# Reading a nanobody interface on TonB, side chain by side chain

The target is a TonB family C-terminal domain from Enterobacterales.

Target sequence: MSGHQGWQSEVHQRIAKTKRYPRAALRYRSTGVSHIKVVLDSRGQVIAASLLNSSGTKILDKEALATISRAAPFPTPPETLLVDGRVEFIAPIVFDTTSI

Starting nanobody (VHH), numbered sequentially along the chain: QVQLQESGGGLVQAGGSLRLSCAVSGSTIGIYYMDWYRQAPGKQRELVASLRGSGSTNYADSVKGRFTITRDNAKNTVYLQMNSLKPEDTAVYYCHARRLLRLGGSEPSDYWGQGTQVTVSS

Computed backbone of the complex, before any changes:
Amino acid sequence: MSGHQGWQSEVHQRIAKTKRYPRAALRYRSTGVSHIKVVLDSRGQVIAASLLNSSGTKILDKEALATISRAAPFPTPPETLLVDGRVEFIAPIVFDTTSI
Amino acid sequence: QVQLQESGGGLVQAGGSLRLSCAVSGSTIGIYYMDWYRQAPGKQRELVASLRGSGSTNYADSVKGRFTITRDNAKNTVYLQMNSLKPEDTAVYYCHARRLLRLGGSEPSDYWGQGTQVTVSS
Repeated sequence: MSGHQGWQSEVHQRIAKTKRYPRAALRYRSTGVSHIKVVLDSRGQVIAASLLNSSGTKILDKEALATISRAAPFPTPPETLLVDGRVEFIAPIVFDTTSI
Repeated sequence: QVQLQESGGGLVQAGGSLRLSCAVSGSTIGIYYMDWYRQAPGKQRELVASLRGSGSTNYADSVKGRFTITRDNAKNTVYLQMNSLKPEDTAVYYCHARRLLRLGGSEPSDYWGQGTQVTVSS
């Protein structure tokens, strides 16, 4: 069993703790999932983050990108996930009203 | 059903050039690490060129300065430009894609093309 399942859980928790629901999105009752492509270095610093798939709402997509920036540094990636000292992954950033 | 289709192989004289193509269907190449491998008769499959998400490239020492990996996101295709070909480059060339890790998803998958033969005559 690889160790990156534990790392994935830690990254998920870091994102969930850092995520904020924008007031404007709450006012319009906007929901959705932004998919962000993230590149980390070997220390968990964010090298790049880009929108891969929109939530359908620009306000939520902007917050998803901001969440990734604020959450850095992420937990140190296991060596098995590193390719040339970096890991790329897709983070779904979920915005739904059940978390309010 | 992600599929990789190589093309552009063939017979070429030493010193010649070929461009291999790897067309990807069923998914976008933007969510994969894309590589080229080759396998000569009686030998292990070896990495030839890698294209990383940062845009960085890596090459086997035996092909550095002669081979170039590139991609065209609009055509969903990865290329291997092979210049100054040598008989030692004779092999079946395989396109390889490894999906980026998706948080909350299953383990990353990898996919292989069927291969395209490159034969370099002296």

All structures and binding effects described here come from computation, and none has been measured.

## 1. What does R102T do in CDR3?

Result: Predicted binding is about the same, so the starting nanobody remains the working design.

The binder's R102 hydrogen bonds to the target's H35 and rests against I90. Threonine gives up the bond but sits against both I90 and P92, while binder L101 loses touch with target L81. The long, charged side chain appears dispensable.

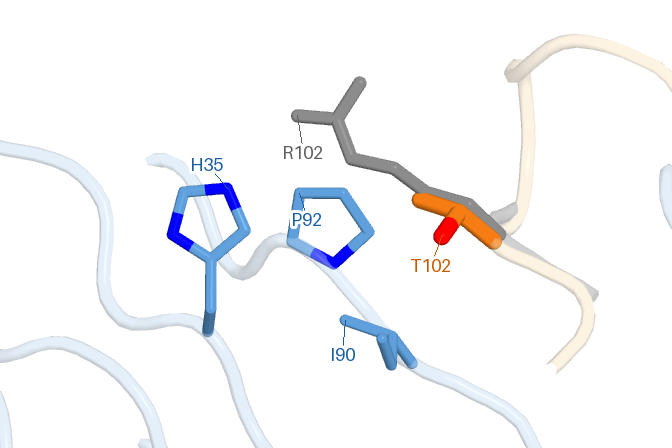
R102T beside target H35, I90 and P92, with the old side chain gray, the new one orange and target residues blue. The close-ups each come from a single predicted structure, whose polar contacts are dashed; only those that persist from model to model count as bonds in the text.

## 2. How does CDR3 respond to L101P + E107R?

Result: The variant is predicted to bind more weakly and is dropped.

Binder L101 nestles among target W7, Q8, L81 and F89, and its backbone hydrogen bonds to that of I90. E107 only grazes target S2 and H4. The variant has no reliable bound structure. Proline's restricted backbone may disturb the pairing with I90, but the charge reversal at 107 could also contribute.

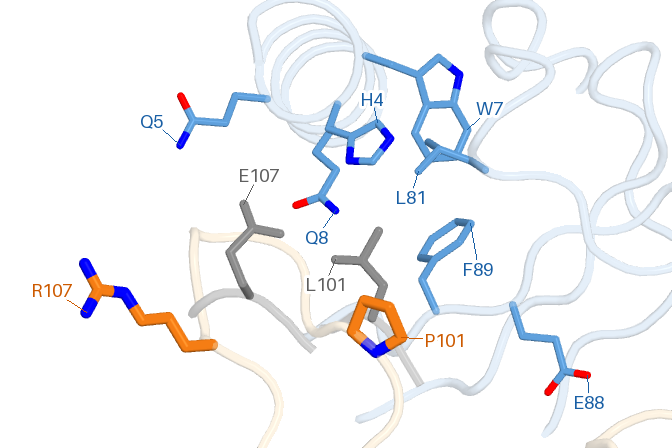
L101P + E107R, with target residues including H4, W7, Q8, L81 and F89.

## 3. What happens with G53D + E107V, in CDR2 and CDR3?

Result: This pair comes out behind in the prediction and is not kept.

Binder G53 makes a backbone hydrogen bond to target E88, whereas E107 is peripheral. Aspartate would put a negative charge beside that glutamate, a plausible source of repulsion. With two substitutions and no dependable model of the complex, the cause stays uncertain.

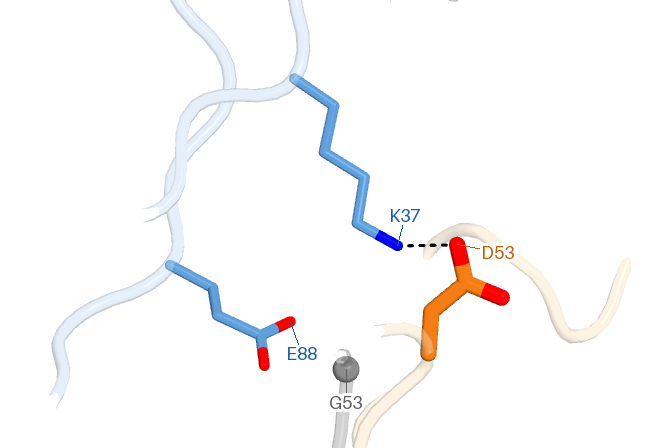
G53D near target K37 and E88.

## 4. What is the effect of L101K in CDR3?

Result: Predicted binding is much weaker, and leucine stays.

The variant cannot be placed on the target with confidence. Leucine's neighbors, target W7, L81 and F89, are largely nonpolar. Lysine probably struggles there because its charged tip needs water or a polar partner.

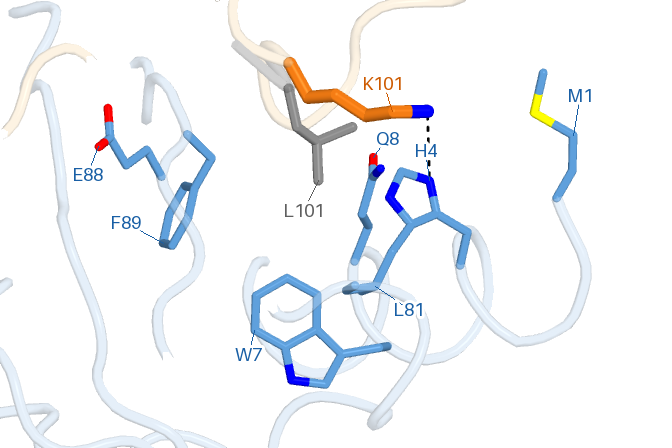
L101K among target residues including W7, Q8, L81 and F89.

## 5. How does Y33I play out in CDR1?

Result: The variant falls far behind in the prediction and is discarded.

Binder Y33 lies against target E88 and hydrogen bonds to its backbone. Isoleucine is shorter and has neither the ring nor the hydroxyl. No convincing complex emerges, which suggests that nonpolar bulk alone cannot do tyrosine's job.

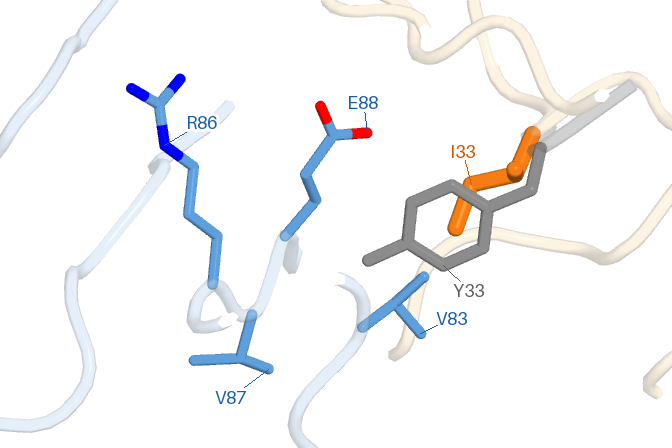
Y33I near target V83, R86, V87 and E88.

## 6. What does G30D do in CDR1?

Result: Predicted binding is stronger, and G30D joins the working design.

Binder position 30 makes a backbone hydrogen bond to target K37 both before and after, so the contacts do not explain the gain. Aspartate may benefit from the lysine's positive charge or steady the loop, but no salt bridge is seen.

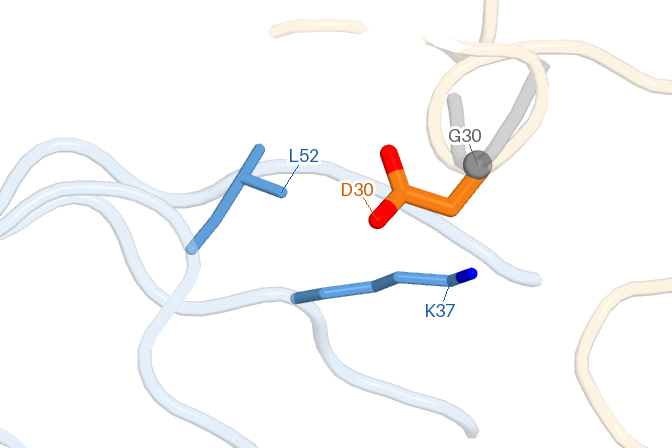
G30D beside target K37 and L52.

## 7. How does R102G fare in CDR3?

Result: This variant is predicted to bind far more weakly and is set aside.

Glycine removes the side chain that meets target H35 and I90, and the binding geometry becomes uncertain. Threonine was tolerated without the H35 bond, so that loss is an unlikely explanation. More probably, position 102 needs some side chain against I90, or glycine makes this stretch too flexible.

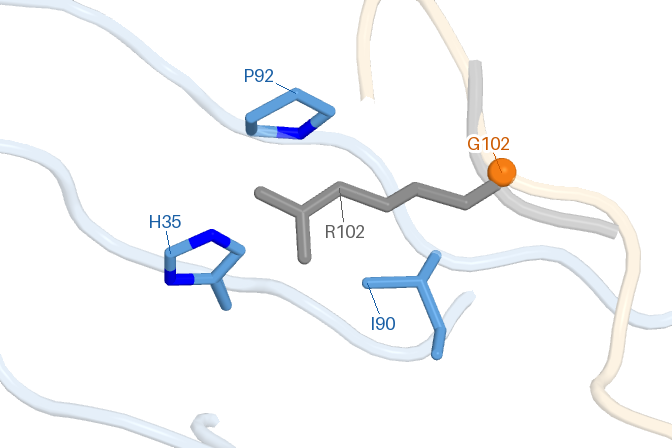
R102G with target H35, I90 and P92.

## 8. What follows from Y33K + L101W, in CDR1 and CDR3?

Result: Predicted binding is far weaker, and neither substitution is kept.

Lysine replaces the tyrosine that bonds to the backbone of target E88. Tryptophan brings a much larger ring system to leucine's place beside target Q8, L81 and F89. Either could upset the fit, and no trustworthy complex is available to help tell them apart.

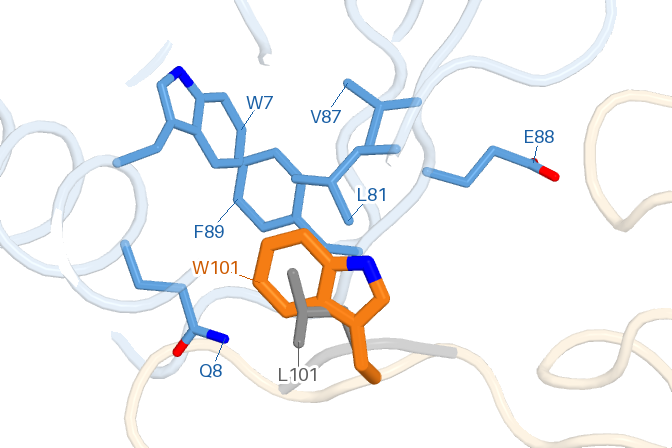
L101W among target residues including Q8, L81 and F89.

## 9. What does L101I change in CDR3?

Result: The prediction is essentially level, so the working design keeps leucine for now.

Isoleucine preserves the contacts with target Q8, L81 and F89, along with the backbone pairing to I90. Set beside L101K, this suggests the site wants a medium-sized nonpolar side chain and cares less about where it branches.

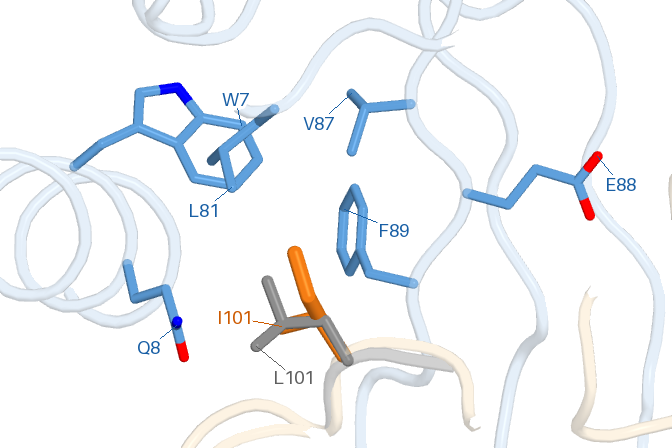
L101I with target residues including Q8, L81 and F89.

## 10. What about S54I + L101I, in CDR2 and CDR3?

Result: The pair comes out ahead in the prediction, and both substitutions enter the working design.

Binder position 54 trades its backbone hydrogen bond to target E88 for light contact with I47, A48 and R86. I101 again reproduces leucine's contacts. Because L101I alone was neutral, the gain probably comes from S54I, by itself or in combination. Isoleucine may suit the nonpolar I47 and A48 better than serine does, though the contact is faint.

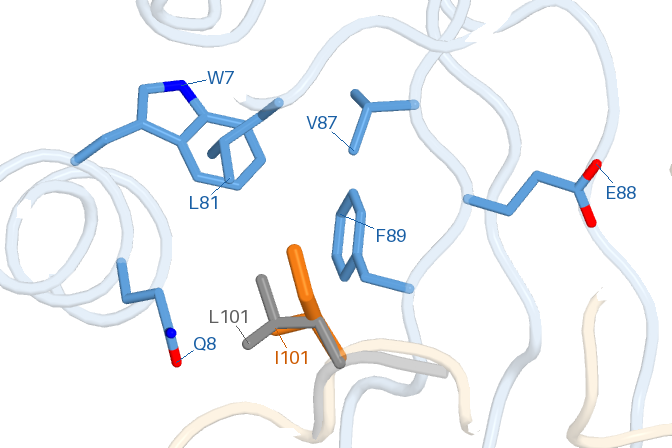
L101I beside target residues including Q8, L81 and F89.

## 11. How does the binder take Y33I + I101R + G104N + E107S?

Result: Predicted binding is much weaker, and the working design stands.

The variant has no well-defined placement. Y33I, which removes the tyrosine's bond to target E88, was already costly alone, and I101R puts a charge beside target L81 and F89, as lysine did. Binder G104 and E107 only brush target Q8 and S2, respectively, and their substitutions cannot be judged in this company.

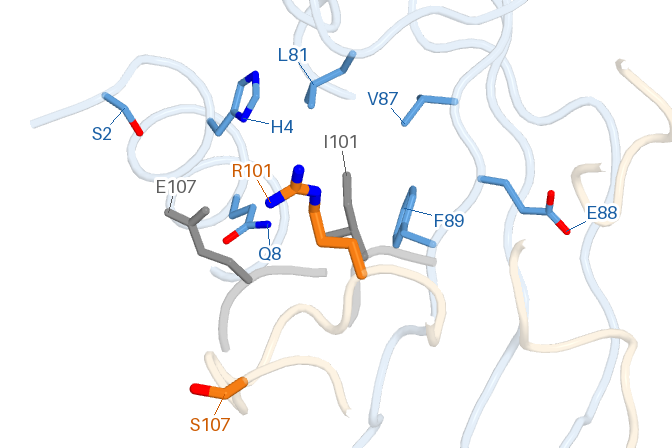
I101R + E107S, with target residues including S2, Q8, L81 and F89.

## 12. What does R102T do alongside D30, I54 and I101?

Result: There is no real change in predicted binding, and arginine stays in place.

In this background the binder's R102 contributes its hydrogen bond to target H35. Threonine swaps that for contact with I90 and P92. The exchange of a polar bond for close nonpolar contact again looks even.

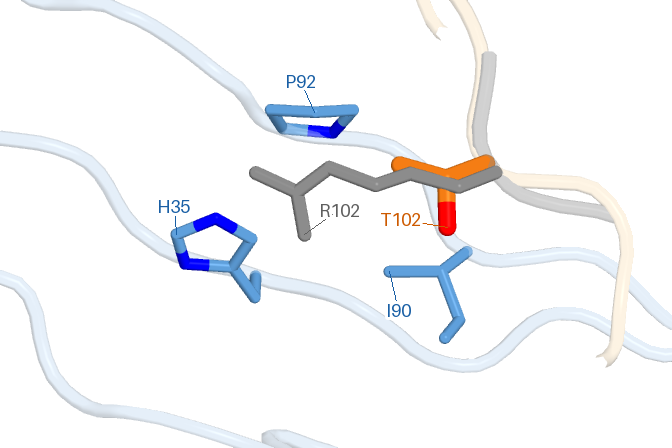
R102T near target H35, I90 and P92.

## 13. How does CDR2 respond to G53V + I54A?

Result: The variant is predicted to bind more weakly and goes no further.

V53 leans on target E88 but loses glycine's backbone hydrogen bond to it. A54 no longer reaches target I47, A48 or R86, and just skims E88. Elsewhere, binder N58 loses a hydrogen bond to target D84, and binder R71 is no longer close to the like-charged target K37. The loop seems to sit differently, and either substitution could be responsible.

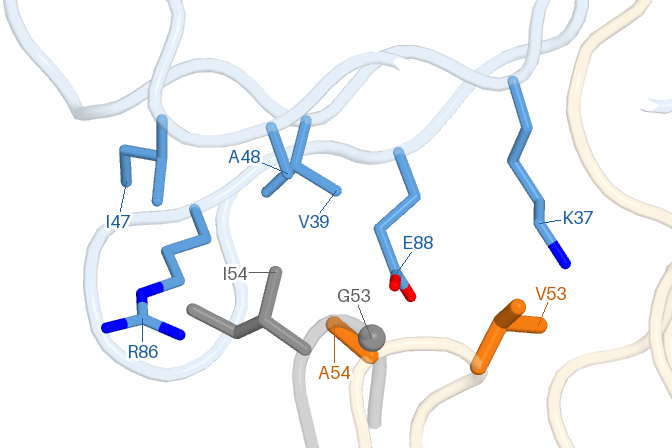
G53V + I54A, with target residues including I47, A48, R86 and E88.

## 14. What do L103M + G104A do in CDR3?

Result: The pair lands far behind in the prediction and is left out.

Binder L103 fits against target Q8 and V11 on a helix and F89 and A91 on a strand, while its backbone pairs with I90. G104 lightly touches Q8. The variant gives no reliable complex. Flexible methionine may fill leucine's space poorly, or alanine may block a bend that glycine allows.

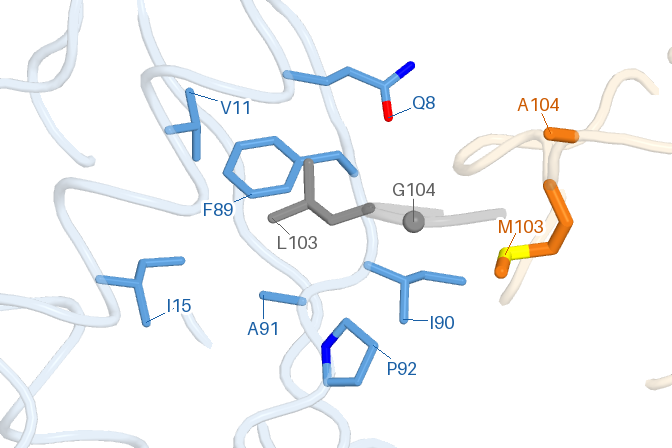
L103M + G104A laid onto the earlier design's pose, with target residues including Q8, V11, F89 and A91.

## 15. What comes of I54K + R98V + L100K + I101T?

Result: Binding is predicted to be far weaker, so none of these is adopted.

The variant's position on the target is unresolved. Lysines replace binder I54, near target I47, A48 and R86, and binder L100, which lies against target K37 and E88. Both could meet like charges. Threonine offers less nonpolar surface to target L81 and F89, while binder R98 has no lasting target contact to lose. The individual effects cannot be separated.

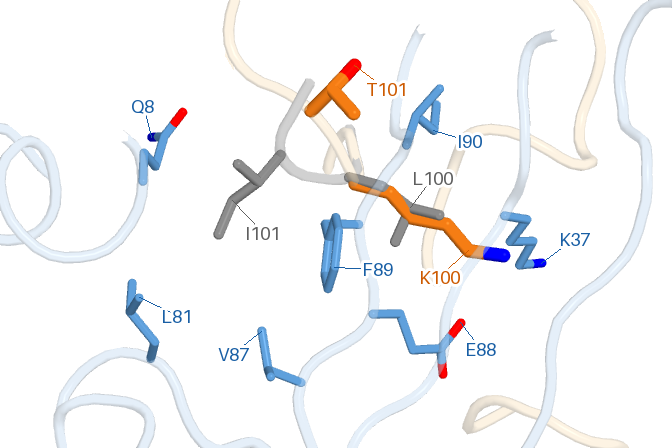
I101T + L100K laid onto the earlier design's pose, with target residues including K37, L81, E88 and F89.

## 16. How do R52K + P108T fare, in CDR2 and CDR3?

Result: Predicted binding is weaker, and the working design is unchanged.

Lysine keeps arginine's contact with target V83, and binder position 108 stays clear of the target. The differences appear elsewhere: binder Y33 loses its bond to the backbone of target E88, and binder N58 its bond to target D84. Binder I54 gains a backbone bond to E88, and binder R71 moves away from target K37. Either substitution may be acting indirectly, by shifting its neighbors.

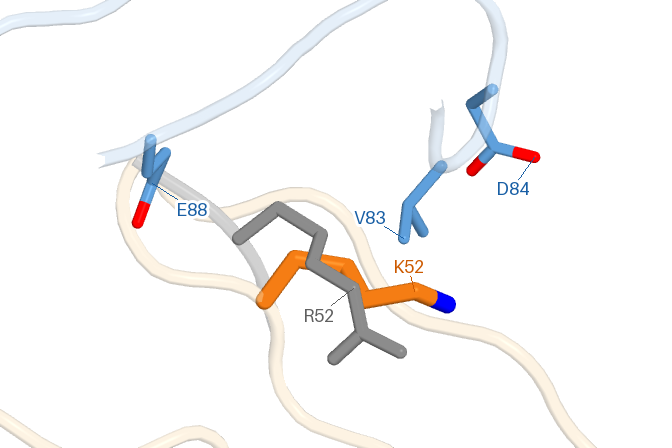
R52K beside target V83, D84 and E88.

## 17. What is the effect of G53P in CDR2?

Result: The variant comes out far behind in the prediction, and glycine stays.

Proline has no backbone NH to donate, and the hydrogen bond to target E88 disappears. Binder P53 and I54 now press against E88, while Y33 loses both its bond and its contact there. Binder N58 also lets go of target D84. Together with the aspartate and valine variants, this suggests that glycine's small size and free backbone let CDR1 and CDR2 share E88.

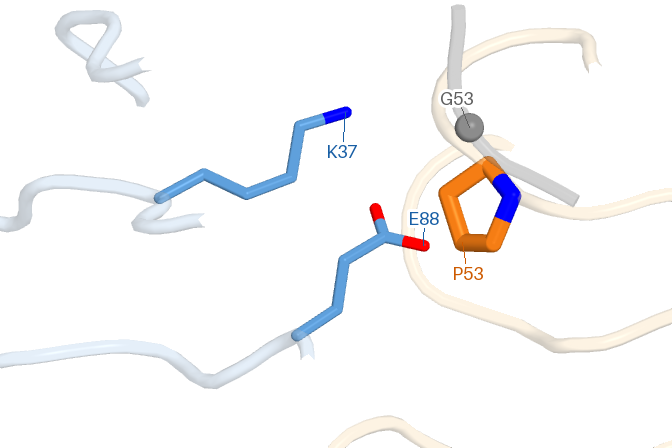
G53P near target K37 and E88, with the old binder laid onto the new pose.

## 18. What happens with I31V + S56R + R102T + S106A?

Result: This variant is predicted to bind more tightly and becomes the working design.

In CDR2, S56 only grazed target R86. R56 lies along it and hydrogen bonds to the backbone of target D84. Arginines can stack despite their like charges, which may make this pairing tolerable. In CDR1, V31 keeps the contact with target I90. In CDR3, T102 again trades target H35 for I90 and P92, and position 106 remains off the interface.

R102T alone was neutral, and the new contacts make S56R an attractive explanation, but no variant isolates it.

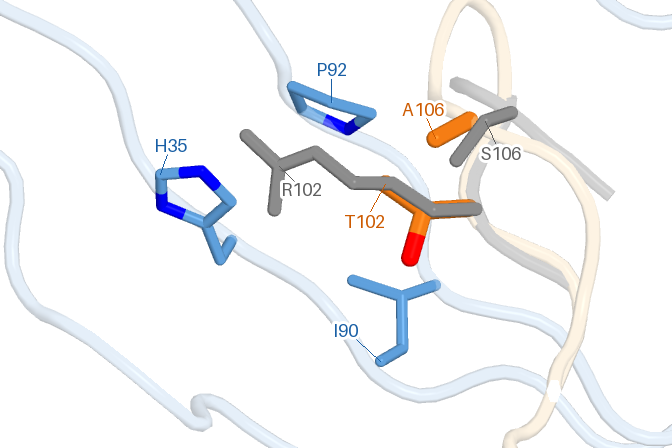
R102T + S106A, with target H35, I90 and P92.

## 19. What does I29V do in CDR1?

Result: Predicted binding holds about steady, and the substitution is not carried forward.

Neither isoleucine nor valine at binder position 29 makes a persistent contact with the target. Trimming one carbon apparently leaves the loop's fit intact.

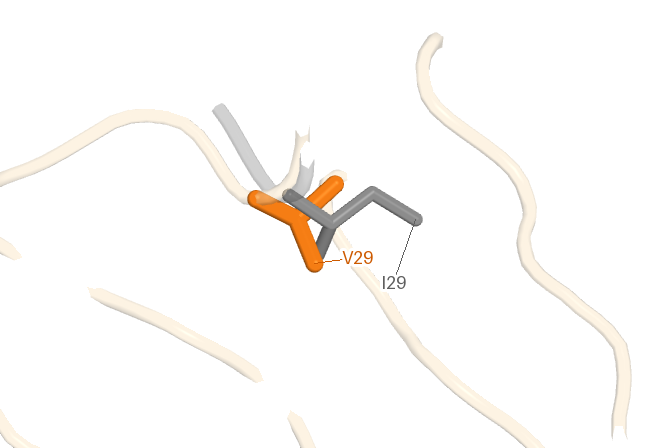
I29V, with no target residue close enough to be drawn.

## The best design and what this target wants

The best design is variant 18, which carries G30D + I31V + S54I + S56R + L101I + R102T + S106A. It comes out far ahead of the starting nanobody in the prediction, though confidence in its modelled interface is only moderate.

Final sequence: QVQLQESGGGLVQAGGSLRLSCAVSGSTIDVYYMDWYRQAPGKQRELVASLRGIGRTNYADSVKGRFTITRDNAKNTVYLQMNSLKPEDTAVYYCHARRLITLGGAEPSDYWGQGTQVTVSS

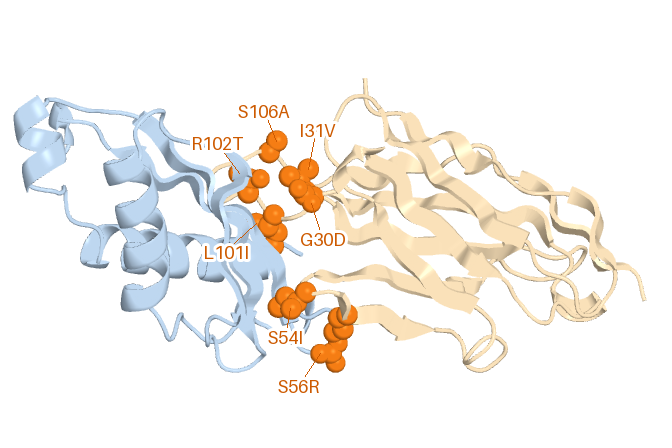
The final complex, with the target pale blue, the binder pale orange and side chains that differ from the start as orange spheres.

The predictions favor a binder built around the target's strand from R86 to P92. In CDR3, positions 101 and 103 pair their backbones with target I90 and set nonpolar side chains against F89 and the neighboring helices. Leucine or isoleucine suits 101, and leucine is the supported choice at 103. Between them, 102 accepts arginine or threonine, while L100 covers target K37 and E88.

Target E88 is also held by binder Y33 and G53, so the predictions favor keeping the tyrosine's ring and hydroxyl and the glycine's compactness. Around this core, they favor aspartate at 30 near target K37, and isoleucine at 54, which in the final model rests against target V39, I47 and A48. With less certainty, they support isoleucine or valine at 31 against target I90, arginine at 52 against V83, and arginine at 56 reaching the backbone of D84.

The clearest things to avoid, by these predictions, are lysine at binder position 101, glycine at 102, isoleucine at 33 and proline at 53. Other charged, bulky or backbone-restricting replacements in this core also appear in variants with weaker predicted binding, but only alongside additional substitutions.